Substitutions in a minibinder against bacterial single-stranded DNA-binding protein

Target sequence: MARGVNKVILVGNVGGDPETRYLPNGNAVTNVTLATSESWKDKQTGQQQERTEWHRVVFFGRLAEIVAEYVRKGSQIYVEGSLRTRKWQGQDGQDKYTTEIVVDINGNMQLLGGRPGAGGDDAPRAPREPQQRPQQAPRPAPQQQAPAPQPAPDYDSFDDDIPF

Starting minibinder sequence: ETPAEAFRRYLAEYRERGDEAVTEFRRAFGGQPLEQNPELIRQAAAIIVAMTGDELNALQFAYRFFGEPILDEYERAYRAAQ

Predicted complex (target, then binder):
């Protein structure tokens, strides 16, 4: 019986093109950096606050191949994975910790909004609410409006400098 | 028990115990920095190369413990076994 839950679910934008390594047994490993942003109003000061978190995401197996083929810098993706922190020793002898989200055969990835250019350029409001992912030809509808959310683009909040 | 024998045992437990197996392996040797031990990484890679089936699971377990160096060593060991 498992003792607890180690599950991470993220929706965010990829910070650089995926980096893929193919092992000689045919398995792929793909690394991306994923940005998630949130904003809120500080209850003490009333000021709008924004925070961007950067995540290291590692894909194994078939998902690694799919990410390598279809995901690029700026793509919005949904991931399900688990946290992994490993301890290692730096050049100065100090303990260092690296935390990654590992997406393996028990995880999931979905590219949101389709290819870059199909979704990212004209709809900065796509991340605000769960919209119908297959917005391709088969759905006439509703969209957008979806509007929603709308708001001003969020990437000012992505300007936070995170040292990864 | 040697570190390589511990690696085999905790790998075998990984399917049922998940991250707990990784955590217990990390503690098994009194805080020695096994994650960076080049000889253990080499031995672990050789163990994975010798497996038939389930290599992806073994690589995932080893990656959670060693990180990127296990991939380098796996590739070297795999090619040497050809």
């Amino acid at each position: 019986m498992a003792r607890g839950v180690n599950k991470v679910i993220l929706v965010g934008n990829v910070g650089g093109d995926p980096e893929t390594r193919y092992l000689p047994n045919g398995n792929a490993v793909t690394n991306v950096t994923l940005a998630t942003s949130e904003s809120w109003k500080d209850k003490q000061t009333g000021q709008q606050q924004e925070r961007t978190e950067w995540h290291r995401v590692v894909f194994f197996g078939r998902l690694a191949e799919i990410v390598a083929e279809y995901v690029r810098k700026g793509s919005q993706i949904y991931v399900e994975g688990s946290l992994r922190t490993r301890k290692w020793q730096g050049q100065d002898g100090q303990d260092k910790y690296t935390t990654e989200i590992v997406v393996d055969i028990n995880g999931n990835m979905q590219l949101l909004g389709g290819r870059p250019g199909a979704g990212g350029d004209d709809a900065p409001r796509a991340p605000r609410e769960p919209q119908q992912r297959p917005q391709q030809a088969p759905r006439p509808a509703p969209q957008q409006q979806a509007p929603a959310p709308q708001p001003a683009p969020d990437y000012d909040s992505f300007d936070d400098d995170i040292p990864f | 028990e040697t570190p390589a024998e511990a690696f085999r045992r905790y790998l075998a437990e990984y399917r049922e115990r998940g991250d707990e197996a990784v955590t217990e392996f990390r503690r098994a040797f009194g805080g020695q920095p096994l994650e960076q031990n080049p000889e253990l990484i080499r031995q672990a890679a050789a163990i994975i190369v010798a497996m038939t089936g389930d290599e992806l699971n073994a690589l995932q377990f080893a990656y959670r413990f060693f990180g990127e160096p296990i991939l380098d060593e796996y590739e070297r060991a795999y090619r040497a076994a050809q």

The site on the target, a bacterial single-stranded DNA-binding protein, consisted of β-strands and adjoining loops. Target residues Leu23, Pro24, Val29, Val58 and Phe60 offered a nonpolar surface, accompanied by the charged Arg21, Arg84, Glu100 and Asp104. The 82-residue binder met this surface mainly through helices 4 and 5. All structures and outcomes described here came from computation, and none was measured experimentally. Each mutant was made from, and compared with, the best design at that point, called the parent sequence.

The first mutant carried Leu59→Ile in helix 4, where the leucine had only grazed target Leu23 and Asn25. Predicted binding was stronger, and the substitution was kept. The isoleucine rested against target Leu23 and Phe60, although binder Leu56 lost its own contact with that phenylalanine. Branching closer to the backbone probably placed the same nonpolar bulk where the target could better use it.

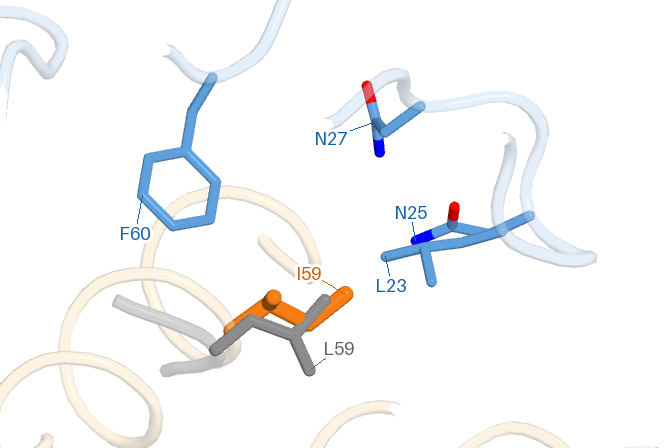
Leu59→Ile is shown with the old side chain in gray, the new one in orange, and target Leu23, Asn25, Asn27 and Phe60 in blue. In every panel, a dashed line is a polar contact in that particular model; the text goes by what most predictions agree on, which may be fewer bonds.

Thr23→Arg in helix 2 was combined with Asn57→Leu in helix 4. Neither original residue had a stable contact with the target. The pair was predicted to be helpful and entered the parent sequence. Binder Leu57 and Tyr14 now lay against target Ile105, while the arginine brushed target Ala2 and Gly4. Binder Leu56 also regained target Phe60, and binder Phe66 formed a backbone hydrogen bond with target Arg84. Covering the target's isoleucine was a plausible source of the gain, but neither substitution was tested alone.

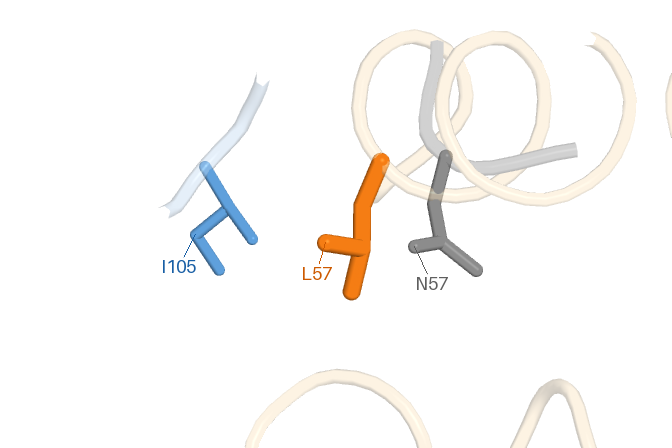
Asn57→Leu is shown beside target Ile105.

Arg64→Lys altered a helix 4 residue that formed a salt bridge with target Asp104, touched Val102 and made a backbone hydrogen bond with Arg84. This mutant underperformed in silico, so the arginine stayed. Lysine preserved those interactions and added a hydrogen bond to target Ser82, but binder Tyr14 parted from target Ile105, and binder Phe66 lost its bond to target Arg84. Positive charge alone was apparently insufficient, and the arginine's shape may have helped to position other contacts.

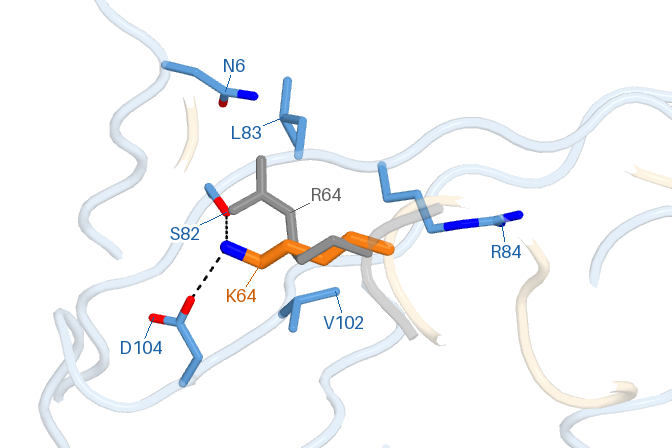
Arg64→Lys is shown among target residues including Ser82, Arg84, Val102 and Asp104.

In helix 5, Leu71→Phe replaced a side chain seated on target Leu23 and Val29. Predicted binding was much weaker, and the leucine was retained. The ring reached target Arg21 and Phe60 as well as the earlier partners, but contacts elsewhere with target Arg84, Lys87 and Glu100 were lost. The larger residue probably fitted poorly and shifted the binder, despite touching more of the target itself.

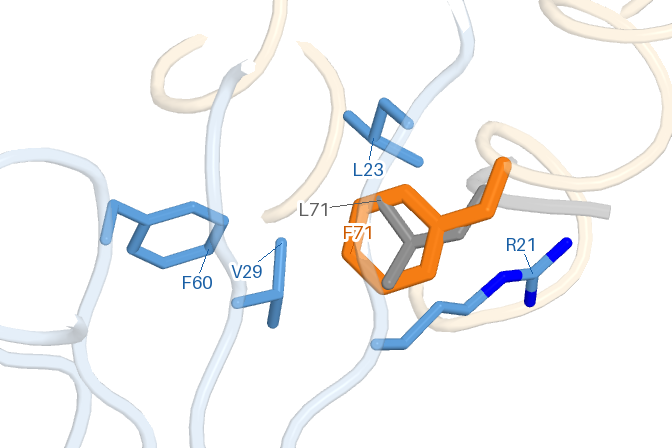
Leu71→Phe is shown with target Arg21, Leu23, Val29 and Phe60.

Another mutant paired Phe66→Asp in helix 4 with Tyr78→Gln in helix 5. The phenylalanine had made a backbone hydrogen bond with target Arg84, and the tyrosine had covered target Pro24 and Asn25. The combination was predicted to be very harmful and was dropped. The aspartate only skimmed target Arg84, despite their opposite charges, and the glutamine held on to Pro24 alone. Losing either ring could have mattered, through poorer packing within the binder or against the target loop.

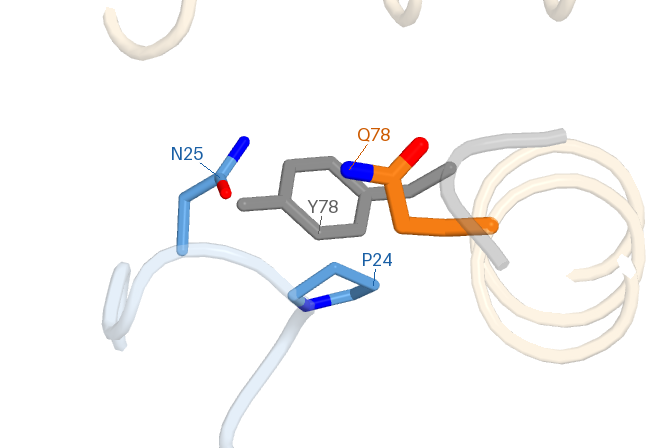
Tyr78→Gln is shown next to target Pro24 and Asn25.

The reversion Arg23→Thr came with Leu56→Asp in helix 4. The arginine had lightly touched target Ala2 and Gly4, while the leucine lay against target Asn27, Phe60 and Gly61. Predicted binding weakened, and the parent sequence stood. The threonine made no lasting contact. The aspartate hydrogen-bonded to target Asn27 but left Phe60 and Gly61, and binder Ile59 also lost target Phe60. New hydrogen bonds elsewhere, to target Ser82 and Ile105, seemed not to repay the lost nonpolar packing, though the reversion may have contributed.

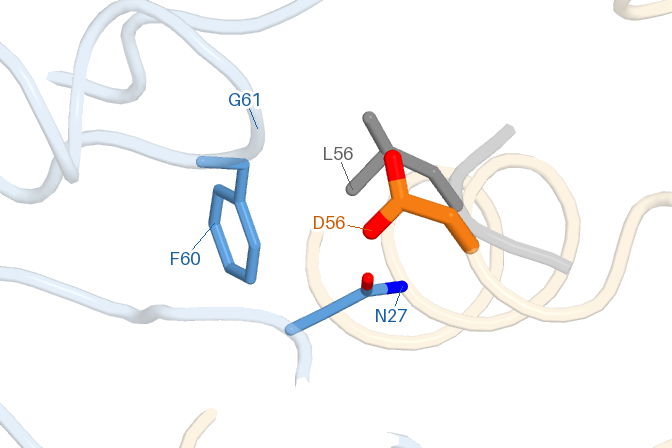
Leu56→Asp is shown with target Asn27, Phe60 and Gly61.

Tyr63→Leu changed a helix 4 residue that lay across target Val58, Phe60, Glu100 and Val102, with a hydrogen bond to Glu100 and a backbone hydrogen bond with Arg84. The mutant severely underperformed in silico and was discarded. It could not be placed reliably on the target, so its contacts were unknown. Leucine presumably lacked both the ring's reach across the strands and the hydroxyl suited to the target's glutamate.

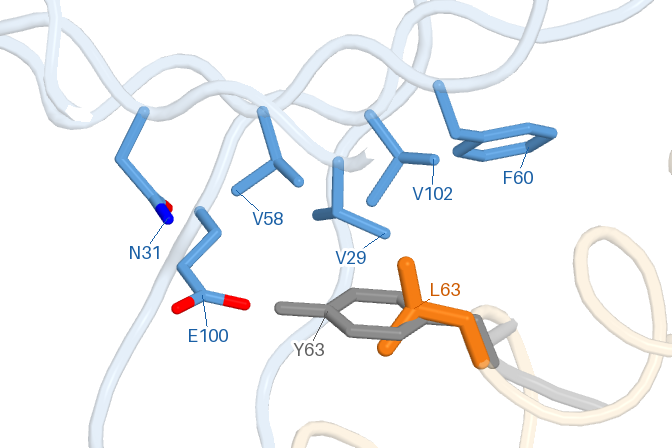
Tyr63→Leu is shown with target residues including Val58, Phe60, Glu100 and Val102.

Tyr63→Ala, at the same position, was accompanied by Tyr74→Asp in helix 5. Binder Tyr74 had rested on target Leu23, Pro24 and Asn25, hydrogen-bonding to the last. Predicted binding was far weaker, and both tyrosines were kept. Again, no dependable binding arrangement emerged. The result was consistent with a need for the ring at binder position 63, but did not reveal the separate cost of changing position 74.

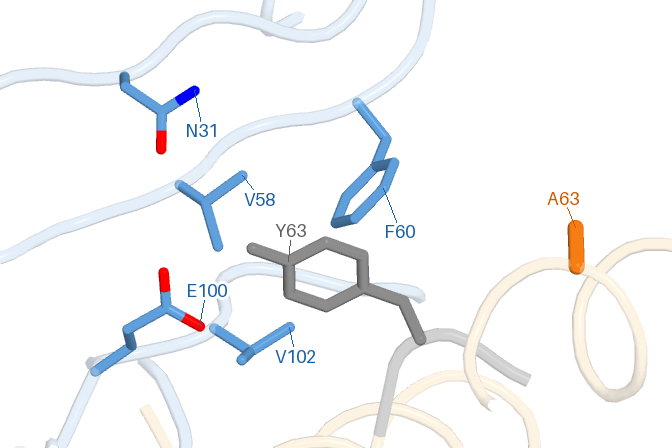
Tyr63→Ala is shown near target Val58, Phe60, Glu100 and Val102, with the mutant laid onto the earlier design's pose.

Leu56→Phe was tested with Glu68→Lys in helix 5. The leucine had contacted target Asn27, Phe60 and Gly61, whereas the glutamate by then only just reached target Arg21. Together they were predicted to be strongly harmful, and neither was adopted. The phenylalanine kept the leucine's partners, and the lysine grazed target Arg21 and Tyr155. Binder Gln60 gained a hydrogen bond to target Ile105, but binder Ile59 lost target Phe60. Crowding by the ring, a positive charge near the target's arginine, or both might have been responsible.

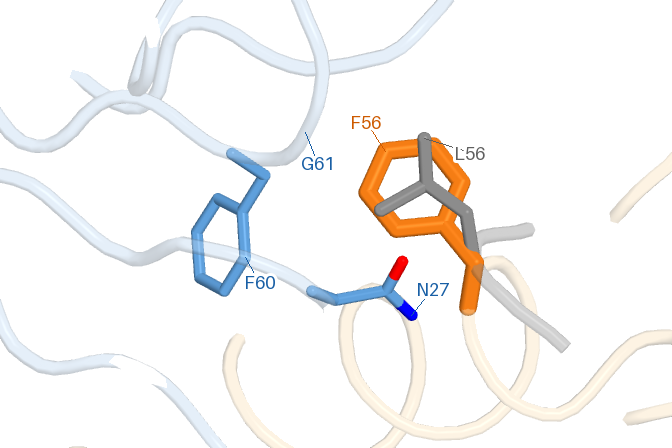
Leu56→Phe is shown beside target Asn27, Phe60 and Gly61.

Asp19→Glu in helix 2 was paired with Ile41→Gln in helix 3. The aspartate had marginal contact with target Asn6, Ser82 and Asn106, and the isoleucine had no persistent target partner. This mutant outperformed the parent sequence in silico and replaced it. Contacts at both positions were unchanged. Elsewhere, binder Glu55 met target Asn25 and binder Gln60 hydrogen-bonded to the backbone of target Ile105, while bonds from binder Gln36 and Phe66 to the target disappeared. These mixed changes did not clearly explain the gain.

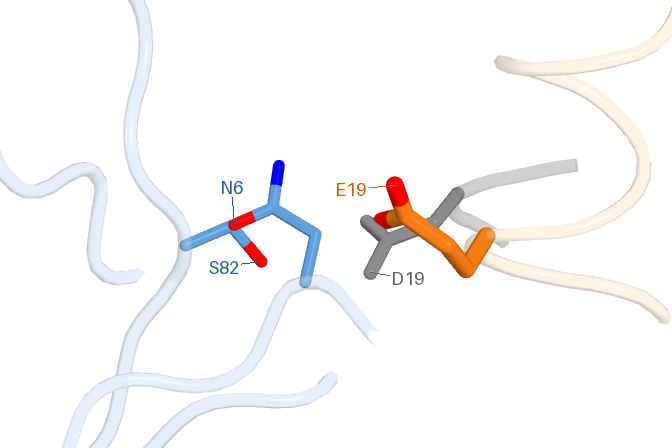
Asp19→Glu is shown with target Asn6 and Ser82.

Asn37→Asp in a loop and Val49→Leu in helix 3 involved residues that did not engage the target. They were predicted to be harmless but brought no advantage, and were not carried forward. The new residues were likewise uninvolved. A close approach between the positive charges of binder Arg26 and target Arg84 disappeared without evident benefit.

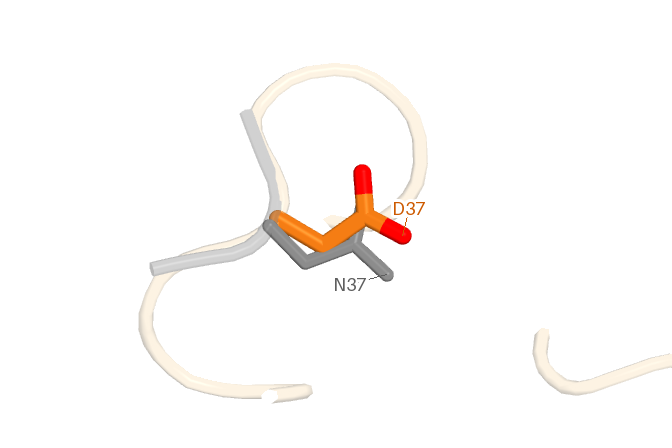
Asn37→Asp is shown, with no target residue near enough to draw.

The loop substitutions Pro33→Gly and Met51→Gln also affected residues without a regular target partner. Predicted binding was weaker, leaving the parent sequence in place. Neither new residue engaged the target, and binder Glu55 lost its contact with target Asn25. A more flexible loop or altered internal packing was a possible cause, but the contacts gave little explanation.

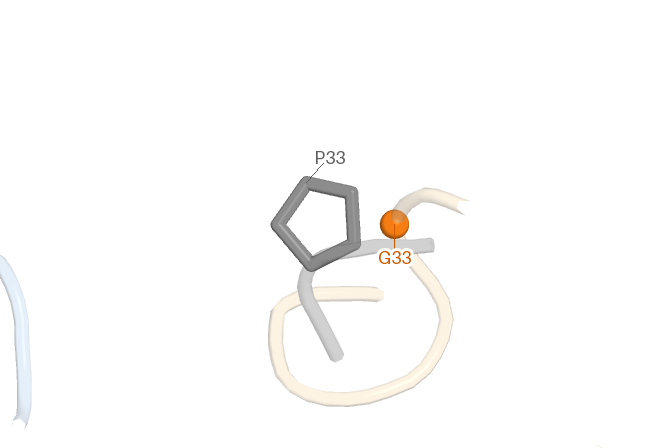
Pro33→Gly is shown, with no target residue within drawing range.

Glu55→Phe replaced the helix 4 residue that leaned on target Asn25. The substitution was predicted to be harmful and was rejected. The ring touched target Leu23, Asn25 and Asn27, but the adjacent binder Leu56 lost target Asn27. The added bulk may have competed with a neighbor that was already well placed.

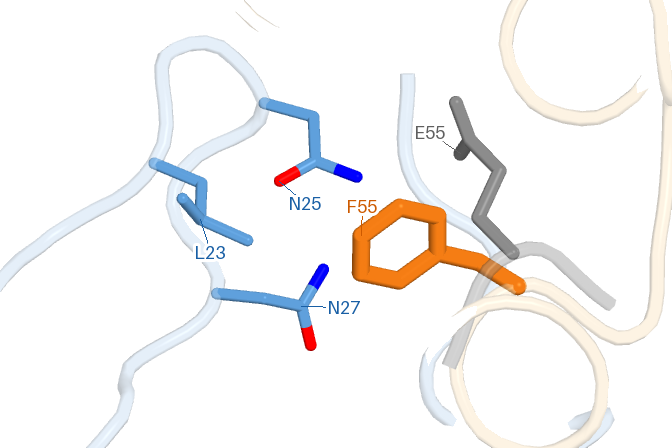
Glu55→Phe is shown with target Leu23, Asn25 and Asn27, with the old binder laid onto the new pose.

Pro3→Ile in helix 1 and Thr52→Lys in a loop changed positions lacking sustained target contact. Predicted binding was essentially unchanged, and the parent sequence was retained. Both new side chains remained outside the interface, which probably accounted for their being tolerated.

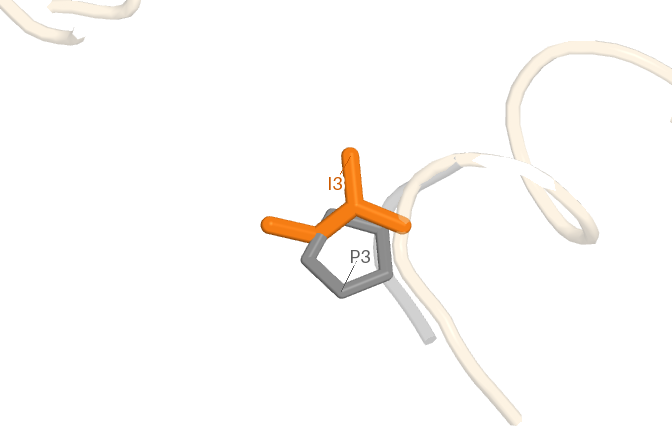
Pro3→Ile is shown with the old binder laid onto the new pose and no target residue close enough to draw.

Arg26→Asp reversed the charge of the helix 2 residue lying near target Arg84. The mutant performed about as well as the parent sequence in silico and was not taken further. The like-charge pairing was gone, but the aspartate formed no stable interaction in its place. Any repulsion there had probably been minor.

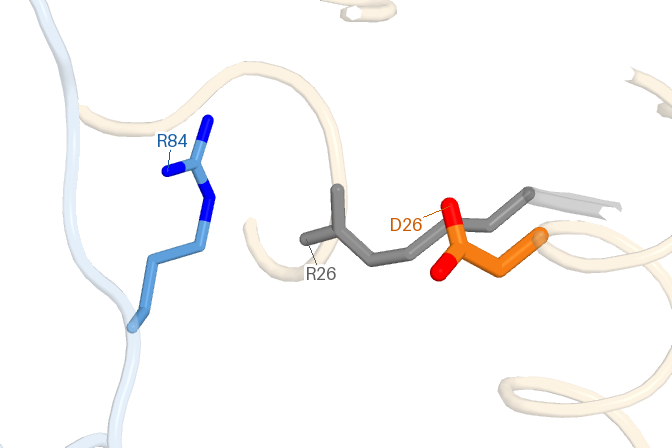
Arg26→Asp is shown with target Arg84.

Glu19→Asp and Glu68→Asp each shortened an acidic side chain. Binder Glu19 had brushed target Asn6, Ser82 and Asn106, and binder Glu68 had brushed target Arg21 and Arg86. The mutant underperformed by a wide margin in silico, so both glutamates stayed. Binder Asp19 hydrogen-bonded to target Ser82, while binder Asp68 sat close to the similarly charged target Glu100. The contact of binder Glu55 with target Asn25 and the bond from binder Gln60 to target Ile105 were lost. Repulsion at position 68 was a plausible cause, though it could not be separated from the reversion at position 19.

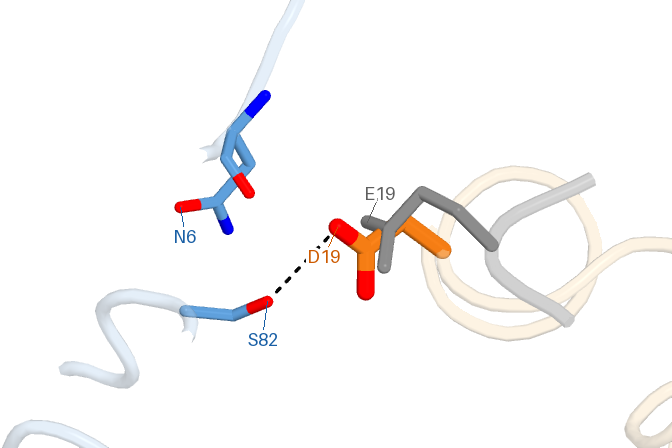
Glu19→Asp is shown beside target Asn6 and Ser82.

Asp72→Gln neutralized a helix 5 residue that formed a salt bridge with target Arg21. The change was predicted to be harmless, though not helpful, and the aspartate remained. The glutamine had no lasting target contact, and binder Arg26 no longer approached target Arg84. The salt bridge may have been dispensable because binder Glu75 also paired with target Arg21.

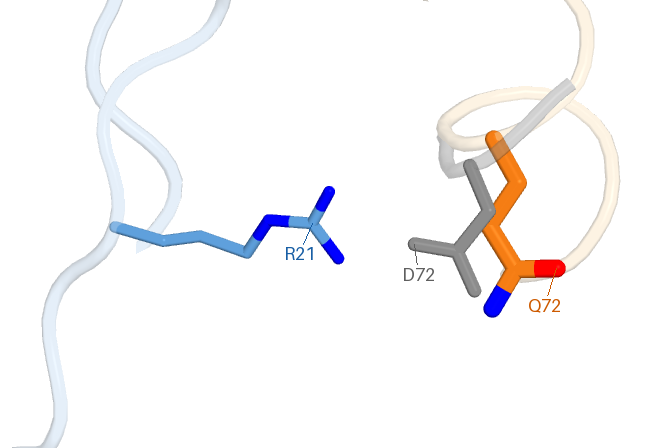
Asp72→Gln is shown with target Arg21.

The best design overall carried Asp19→Glu, Thr23→Arg, Ile41→Gln, Asn57→Leu and Leu59→Ile. Its interface was modelled with confidence, and its predicted binding was much stronger than that of the starting design.

Final minibinder sequence: ETPAEAFRRYLAEYRERGEEAVREFRRAFGGQPLEQNPELQRQAAAIIVAMTGDELLAIQFAYRFFGEPILDEYERAYRAAQ

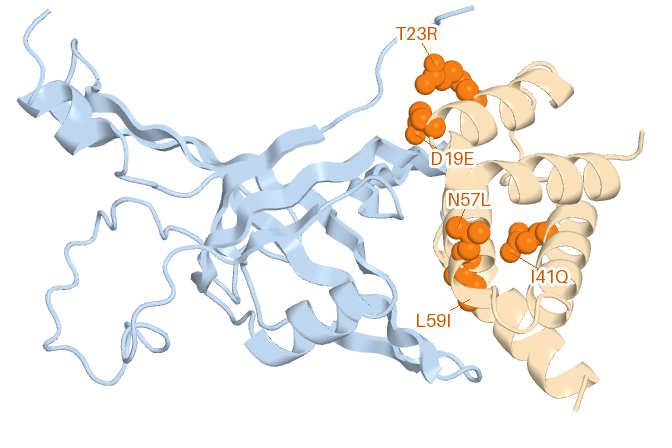
The whole final complex is shown with the target in pale blue, the binder in pale orange and side chains that differ from the start as orange spheres.

The predictions favored a binder that covered the target's nonpolar surface with closely fitting side chains from helices 4 and 5. Central to this was a tyrosine at binder position 63, spanning target Val58, Phe60 and Val102 and hydrogen-bonding to Glu100. Around it they favored medium-sized aliphatic residues: isoleucine at 59 against target Leu23 and Phe60, leucine at 71 against target Leu23 and Val29, and, on the evidence of paired substitutions, leucines at 56 and 57 against target Phe60 and Ile105, respectively. Binder tyrosines 74 and 78 covered the target's Pro24–Asn25 loop, although neither was tested alone. Among charged binder residues, arginine was preferred to lysine at 64, opposite target Asp104, and glutamates at 19 and 68 were jointly preferred to aspartates, whereas the charges at 26 and 72 mattered little. The predictions argued against removing the tyrosine at 63 or placing phenylalanine at 55 or 71 and, less certainly, against aspartate or phenylalanine at 56, aspartate at 66 and lysine at 68.